Our target was S-adenosylmethionine decarboxylase from Cyanophyceae, an enzyme of polyamine synthesis. The site was mostly the face of a beta sheet, where hydrophobic and aromatic side chains lay among polar and acidic ones.

The target had this sequence: MNIYQCNLSKVRSRDRIVTFLNRLCSEILDMKMYGEPLLERFGQNRPINTGYTIVQLVETSSIVAHFSELNNSVYLEIFSCKPYDPNIVSDFCCNYFEAETVEQYFLERK

The starting design was a 65-residue minibinder: GPSFEERVEALPPKARPFVRALMELIEKYPDLDLERNFGPVIQAFPEEAQQIVRDFYEEKRAELQ

The two are predicted to dock like this:
């Protein structure tokens, strides 16, 4: 799932990203988070790649995302053995990041 | 040559757990497409970390054939 034209104040904010992750897991996916997320800012010396990256283990799933500060974009991947509705996730992400465009690809994995 | 674990241990500390996590996902999901699923994530990593992930992906996909 690629999310474009996002609100930069949320995309570049560690606290807003943590809030997003907590709501995604608890309110949208209804999945327990296991441990603290991996959360670090990468893209040294390359402005086009600069931003936060997260990895979160959740019940039966993994969430990986990179937040591009220069492009105002979020690149989100959910690897789940448990069914979820990609349209509900897409709507949540659009609303949270105030995005204009979402590209999604859904492939159920076991 | 050094093992993947030895290469990961040589990375800056903040990158190590991310590279390990991606390696686990690559192994767990045979239909994972590295560039489609992780392109933007990998490109943000230090160059050495990018290469570890790509090399691991190629090795694991070769084992599937």
């Amino acid at each position: 799932m690629n999310i474009y034209q996002c609100n930069l104040s949320k995309v570049r904010s560690r606290d807003r990203i943590v809030t997003f992750l907590n709501r995604l897991c608890s309110e949208i996916l209804d999945m327990k988070m296991y441990g603290e997320p991996l959360l670090e800012r990468f893209g040294q010396n390359r402005p086009i790649n600069t931003g936060y990256t997260i990895v979160q283990l959740v019940e039966t799933s993994s969430i990986v995302a990179h937040f591009s500060e220069l492009n105002n974009s979020v690149y989100l991947e959910i690897f789940s053995c448990k069914p979820y509705d990609p349209n509900i996730v897409s709507d949540f992400c659009c609303n949270y990041f105030e995005a204009e465009t979402v590209e999604q690809y859904f492939l159920e994995r076991k | 040559g050094p093992s993947f674990e030895e290469r990961v241990e040589a990375l800056p500390p903040k990158a190590r757990p991310f590279v390990r996590a991606l390696m686990e996902l690559i192994e767990k999901y045979p239909d994972l497409d590295l560039e489609r699923n992780f392109g933007p994530v990998i490109q943000a990593f230090p160059e050495e970390a990018q290469q570890i992930v790509r090399d691991f992906y190629e090795e694991k996909r070769a084992e599937l054939q």

Every structure and outcome here came from computation rather than experiment.

The binder lay on the sheet with its second and third helices. Helix 2 placed F18 among target residues including L38, F42 and V55, while helix 3 ran across target V64, H66, Y75, E77 and F79. Each step applied mutations to the running best, which at first was the starting design.

Step 1 combined F18V and D31A. Binder F18 had nestled against target L38, L39, E40, F42, T53, I54 and V55, and binder D31 had formed a salt bridge with target R109. Carrying both mutations, the binder was predicted to bind worse than the running best. Valine reached only target F42, and the bridge disappeared. Neighbouring residues picked up contacts, but probably could not make up for a broad aromatic ring.

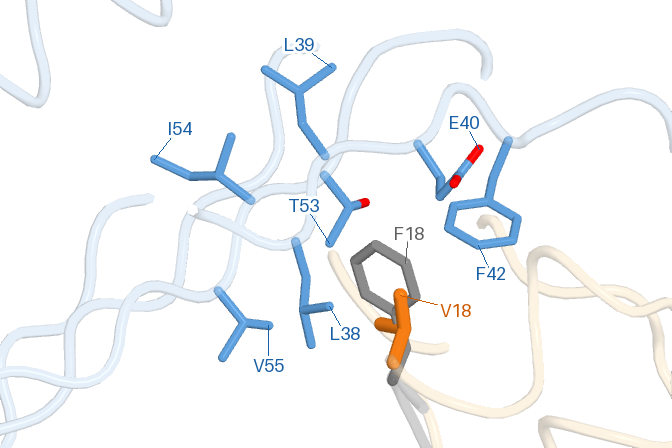
F18V is shown beside target L38, F42 and V55, with the old side chain gray, the new one orange and target residues blue. Each close-up shows one of several predicted models, with close polar atoms joined by dashes; only those that persist from model to model count as bonds in the text.

Step 2 made K14T and L25V in helix 2, where the lysine had touched target E40 and the leucine target S62 and F79. The pair seemed to diminish predicted affinity. Threonine still met target E40, but valine kept only target F79, so shorter side chains may have left a looser fit.

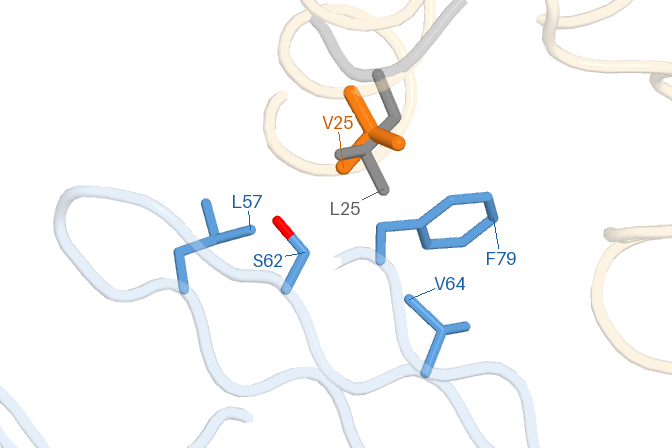
L25V appears with target L57, S62, V64 and F79.

Step 3 tried F18I and D31F, again replacing the ring on the sheet and the partner of target R109. Relative to the running best, this variant probably bound worse in the model. Isoleucine touched target L38, E40 and F42 but missed the strand bearing V55, and binder F31 found no lasting partner. Hydrophobicity alone apparently did not reproduce the ring's reach.

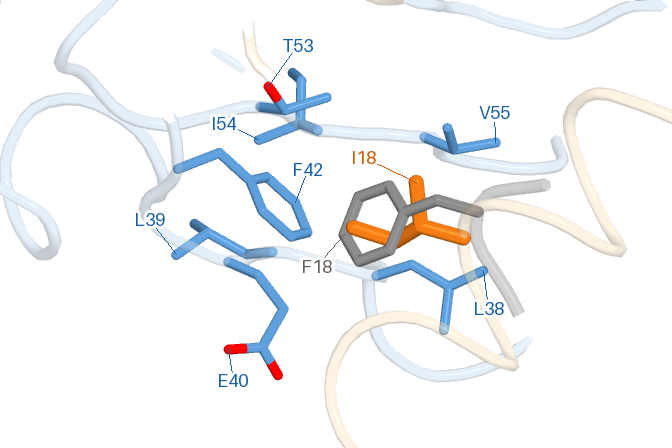
F18I appears with target L38, E40, F42 and V55.

Step 4 brought R36Y and F45V. The arginine, in helix 3, had grazed target E77 and Y105, and the phenylalanine, in the following loop, had rested on target F42. With these mutations, the binder was predicted to bind far worse. Tyrosine leaned on target Y105 and valine still met target F42, but polar bonds to target E77 and R109 vanished. Losing a ring against a ring may have hurt, though neither mutation was tried alone.

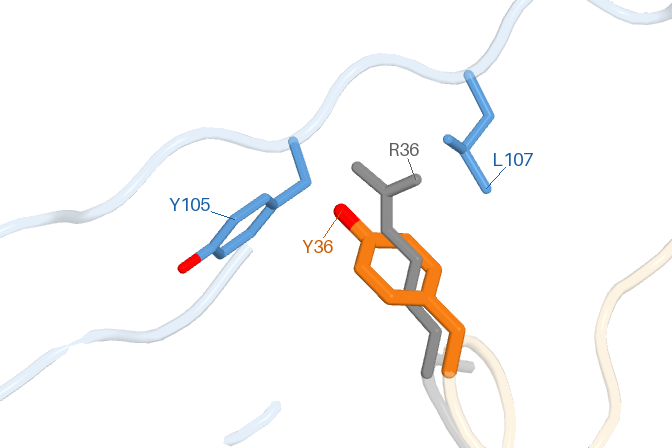
R36Y is drawn beside target Y105 and L107.

Step 5 paired D31Q with R36F, changing the residue bridged to target R109 and the one brushing target E77 and Y105. Together they seemed to leave computed affinity intact, and were not kept. Glutamine barely reached the target, while phenylalanine settled against target Y105. Either the salt bridge was worth little or the new packing offset its loss.

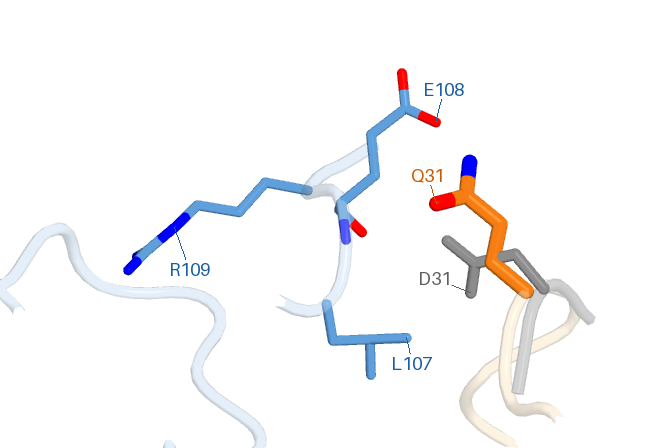
D31Q is drawn beside target L107, E108 and R109.

Step 6 made F38W and P40N in helix 3. The phenylalanine had covered target V64 and F79, and the proline target Y75. Relative to the running best, the variant was expected to bind far worse. It could not be placed reliably, so its contacts were unknown. Tryptophan may have been too bulky, or asparagine a poor substitute for proline's nonpolar ring.

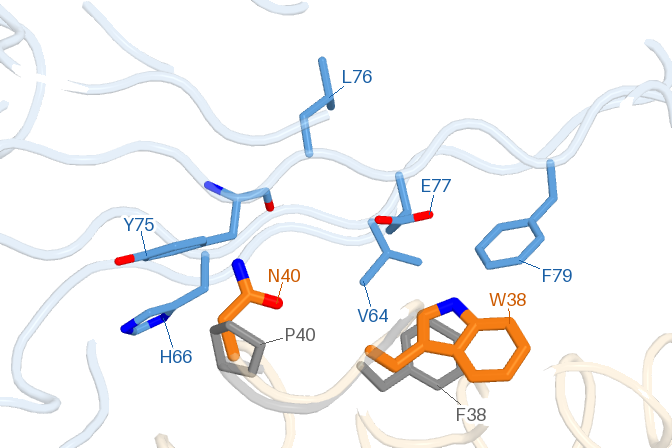
F38W and P40N are overlaid on the earlier pose, near target V64, Y75 and F79.

Step 7 introduced A44Y and F45L. The alanine had touched target H66 and made a backbone-to-backbone hydrogen bond with target G43, while the phenylalanine had met target F42. Carrying this pair, the binder was modelled as binding far worse. No trustworthy arrangement emerged. With the backbones so close, there was plausibly no room for tyrosine.

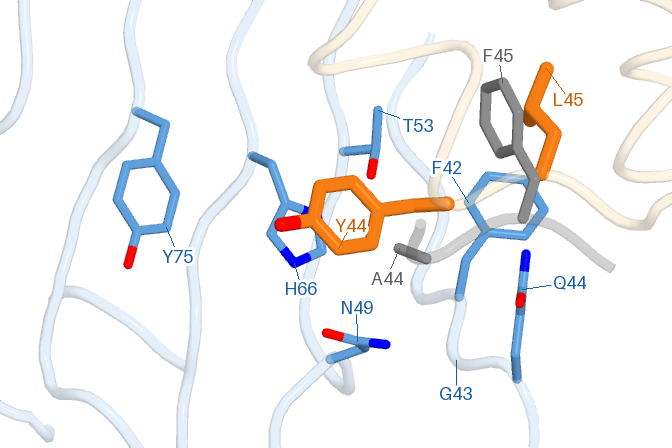
A44Y and F45L appear with target F42, G43 and H66.

Step 8 used K14F and A44L, at the lysine beside target E40 and the alanine beside target G43 and H66. These seemed to diminish predicted affinity sharply. The binder's placement was again uncertain, which fitted the idea of crowding at binder position 44 without proving it.

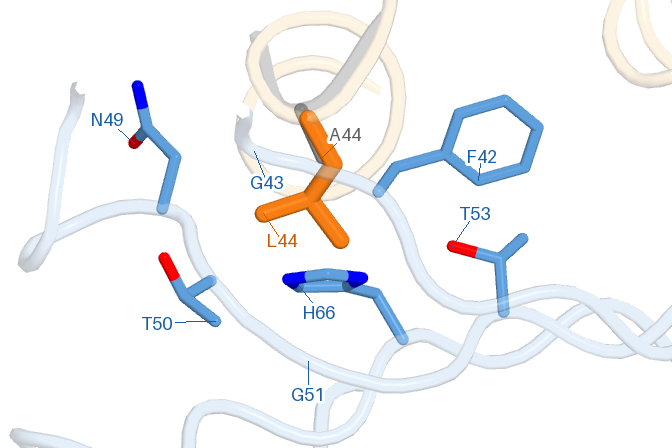
A44L is overlaid on the earlier pose, near target G43, N49 and H66.

Step 9 combined F38K, at the contact with target V64 and F79, and E47D, at a helix 4 position with no regular partner. Against the running best, the prediction was for weaker binding. Aspartate gained a salt bridge to target R46, while lysine kept target F79 but lost V64. Putting a charge on that hydrophobic patch likely cost more than the bridge returned.

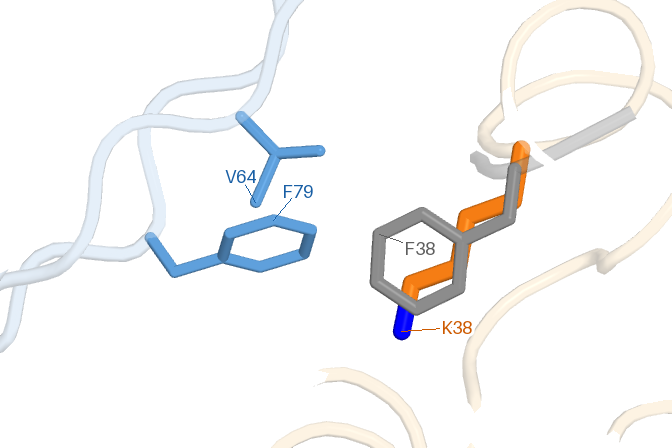
F38K is shown with target V64 and F79.

Step 10 enlarged two rings with F18Y and F45W. The first had spanned the target strands bearing L38 and V55, and both had touched target F42. So altered, the binder was predicted to bind far worse. Yet tyrosine kept most of the packing and hydrogen-bonded to the backbone of target L39 and E40, and tryptophan added a hydrogen bond to target T53. The contacts did not explain the loss, though burying polar groups can be costly.

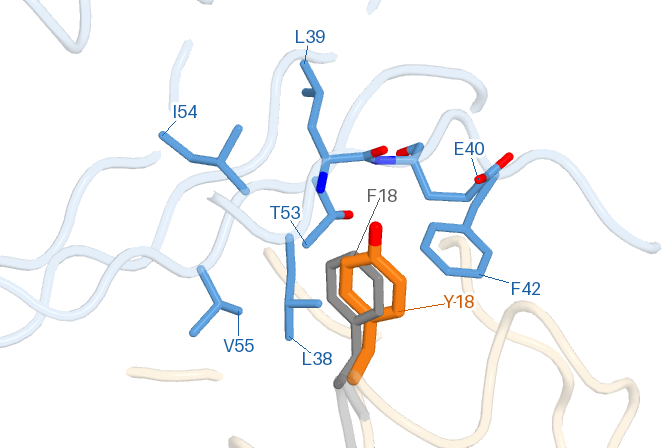
F18Y is shown with target L39, E40, F42 and T53.

Step 11 joined Y29Q, at a loop residue lying on target F79, to A44Y, next to target G43 and H66. The combination seemed to diminish modelled affinity greatly. It gave no dependable structure for the complex. Every enlargement of binder A44 had ended this way, whatever the accompanying mutation, suggesting a tight space.

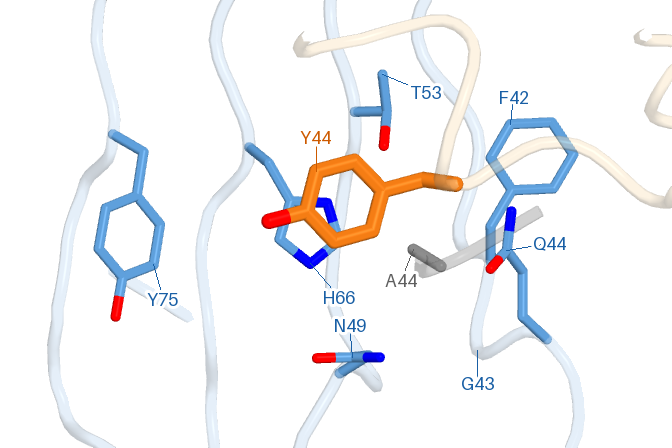
A44Y appears with target G43, N49 and H66.

Step 12 made N37R and F38L in helix 3. The asparagine had hydrogen-bonded to target E77 and touched target F79, and the phenylalanine had covered target V64 and F79. Relative to the running best, this variant was predicted to bind better, and both mutations were carried forward. Arginine formed a salt bridge with target E77 and a hydrogen bond to the backbone of target I78, while leucine preserved the hydrophobic contacts. Binder V41 also reached target A65, although contacts with target S62 and R109 lapsed. The likely gain was a matched charge beside a patch that stayed covered.

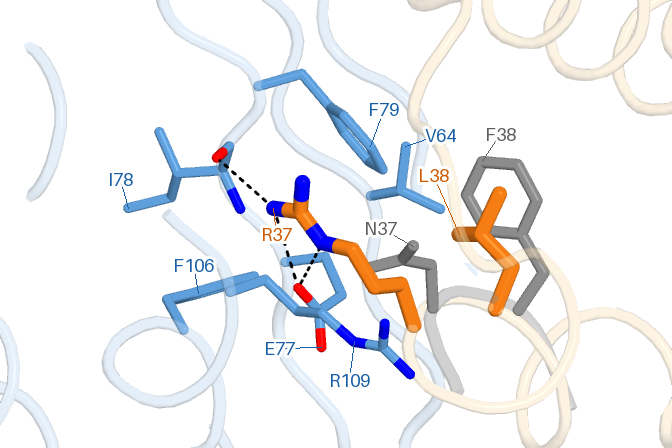
N37R and F38L are drawn with target V64, E77, I78 and F79.

Step 13 applied P17V and R37L to that design. The proline had touched target L38, and the arginine had held target E77 and I78. Carrying these mutations, the binder was expected to bind worse. Valine retained proline's contact, and leucine lay against target E77 and L107 without the polar bonds. The bridge to target R109 returned, but a nonpolar side chain presumably suited the glutamate poorly.

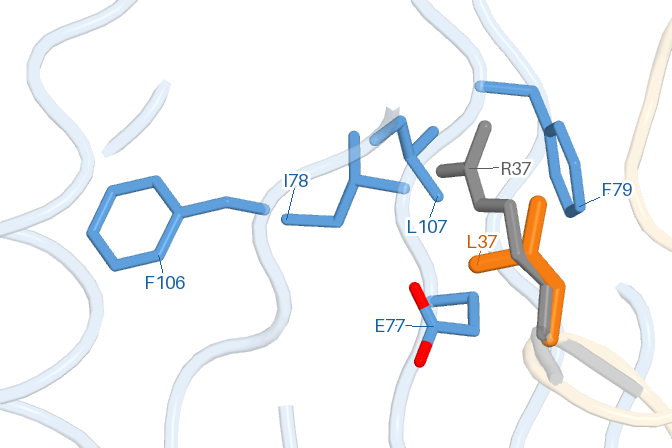
R37L is drawn with target E77, I78 and L107.

Step 14 replaced two prolines through P17I and P46E, the first having rested on target L38 and the second on target F42. This seemed to diminish computed affinity steeply. Isoleucine still met target L38, but glutamate made no stable contact. The prolines may have supplied backbone shape as well as packing.

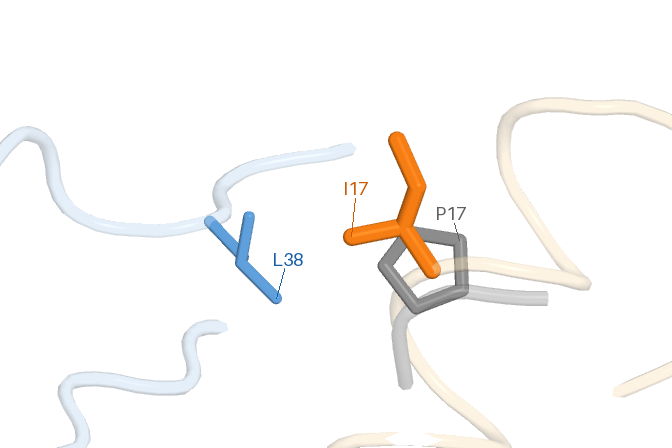
P17I is shown beside target L38.

Step 15 combined F18R, at the ring among target L38, F42 and V55, with D33E, at a loop position lacking a steady partner. Relative to the running best, predicted binding was far worse. No binding geometry could be trusted. A charged group was probably ill suited to that largely hydrophobic surface.

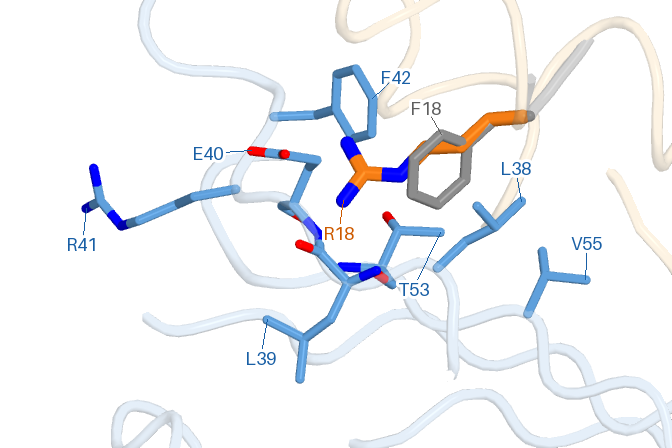
F18R is overlaid on the earlier pose, near target L38, F42 and V55.

Step 16 tried K14R with F18V. In the running best, the lysine touched target E40 and F42 and hydrogen-bonded to the backbone of target R41, while the ring still spanned its strands. With this pair, the binder was modelled as binding worse. Arginine kept the hydrogen bond, but valine reached only target E40 and F42, again suggesting too little coverage.

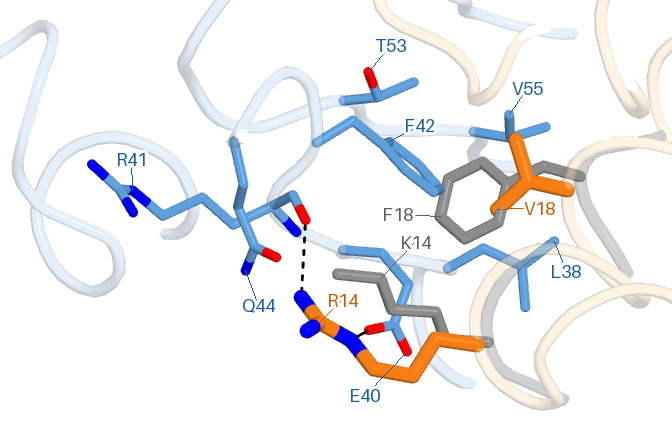
F18V and K14R appear with target E40, R41, F42 and V55.

Step 17 made L25I and Y29K. Both old side chains had leaned on target F79, and the tyrosine had also hydrogen-bonded to its backbone. The pair seemed to enhance predicted affinity, and was kept. Isoleucine touched target S62 as well as F79, and lysine stayed against that ring without the hydrogen bond. Elsewhere, binder Q43 gained a backbone hydrogen bond to target Q44, while some contacts lapsed, including the bond from binder A44 to target G43. Isoleucine may have fitted more snugly, but these mixed changes did not settle the cause.

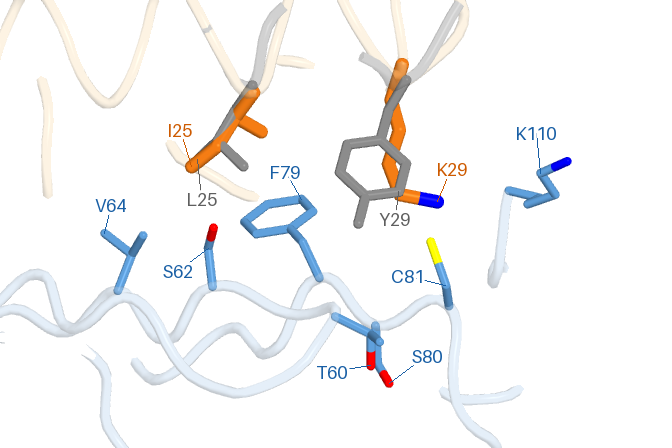
L25I and Y29K are shown with target S62, F79 and K110.

The best design overall thus carried L25I, Y29K, N37R and F38L. It was predicted to bind better than the start, and its interface was modelled with confidence.

Its sequence was: GPSFEERVEALPPKARPFVRALMEIIEKKPDLDLERRLGPVIQAFPEEAQQIVRDFYEEKRAELQ

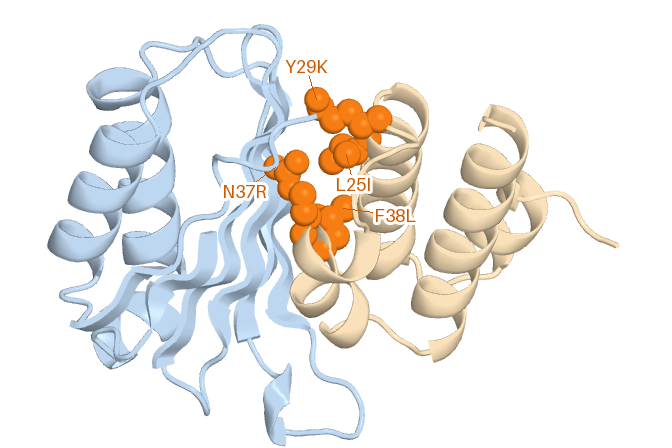
The whole final complex is shown with the target pale blue, the binder pale orange and side chains that differ from the start as orange spheres.

So what did this target want? Mutations always came in pairs, so lessons about single positions remained inferences. Around target L38, F42 and V55, the predictions favored phenylalanine at binder position 18, supported by binder P17, F45 and P46. Over target S62, V64 and F79, they favored medium-sized hydrophobic side chains, isoleucine at binder position 25 and leucine at 38, with lysine accepted at 29. Opposite target E77 they favored arginine at binder position 37, and beside target H66, a small alanine at binder position 44.

The predictions went against variants that made binder position 18 smaller or more polar, enlarged 44, put lysine or tryptophan at 38, or replaced F45 or the interface prolines. The salt bridge to target R109 appeared dispensable, and extra hydrogen bonds were no guarantee of better predicted binding.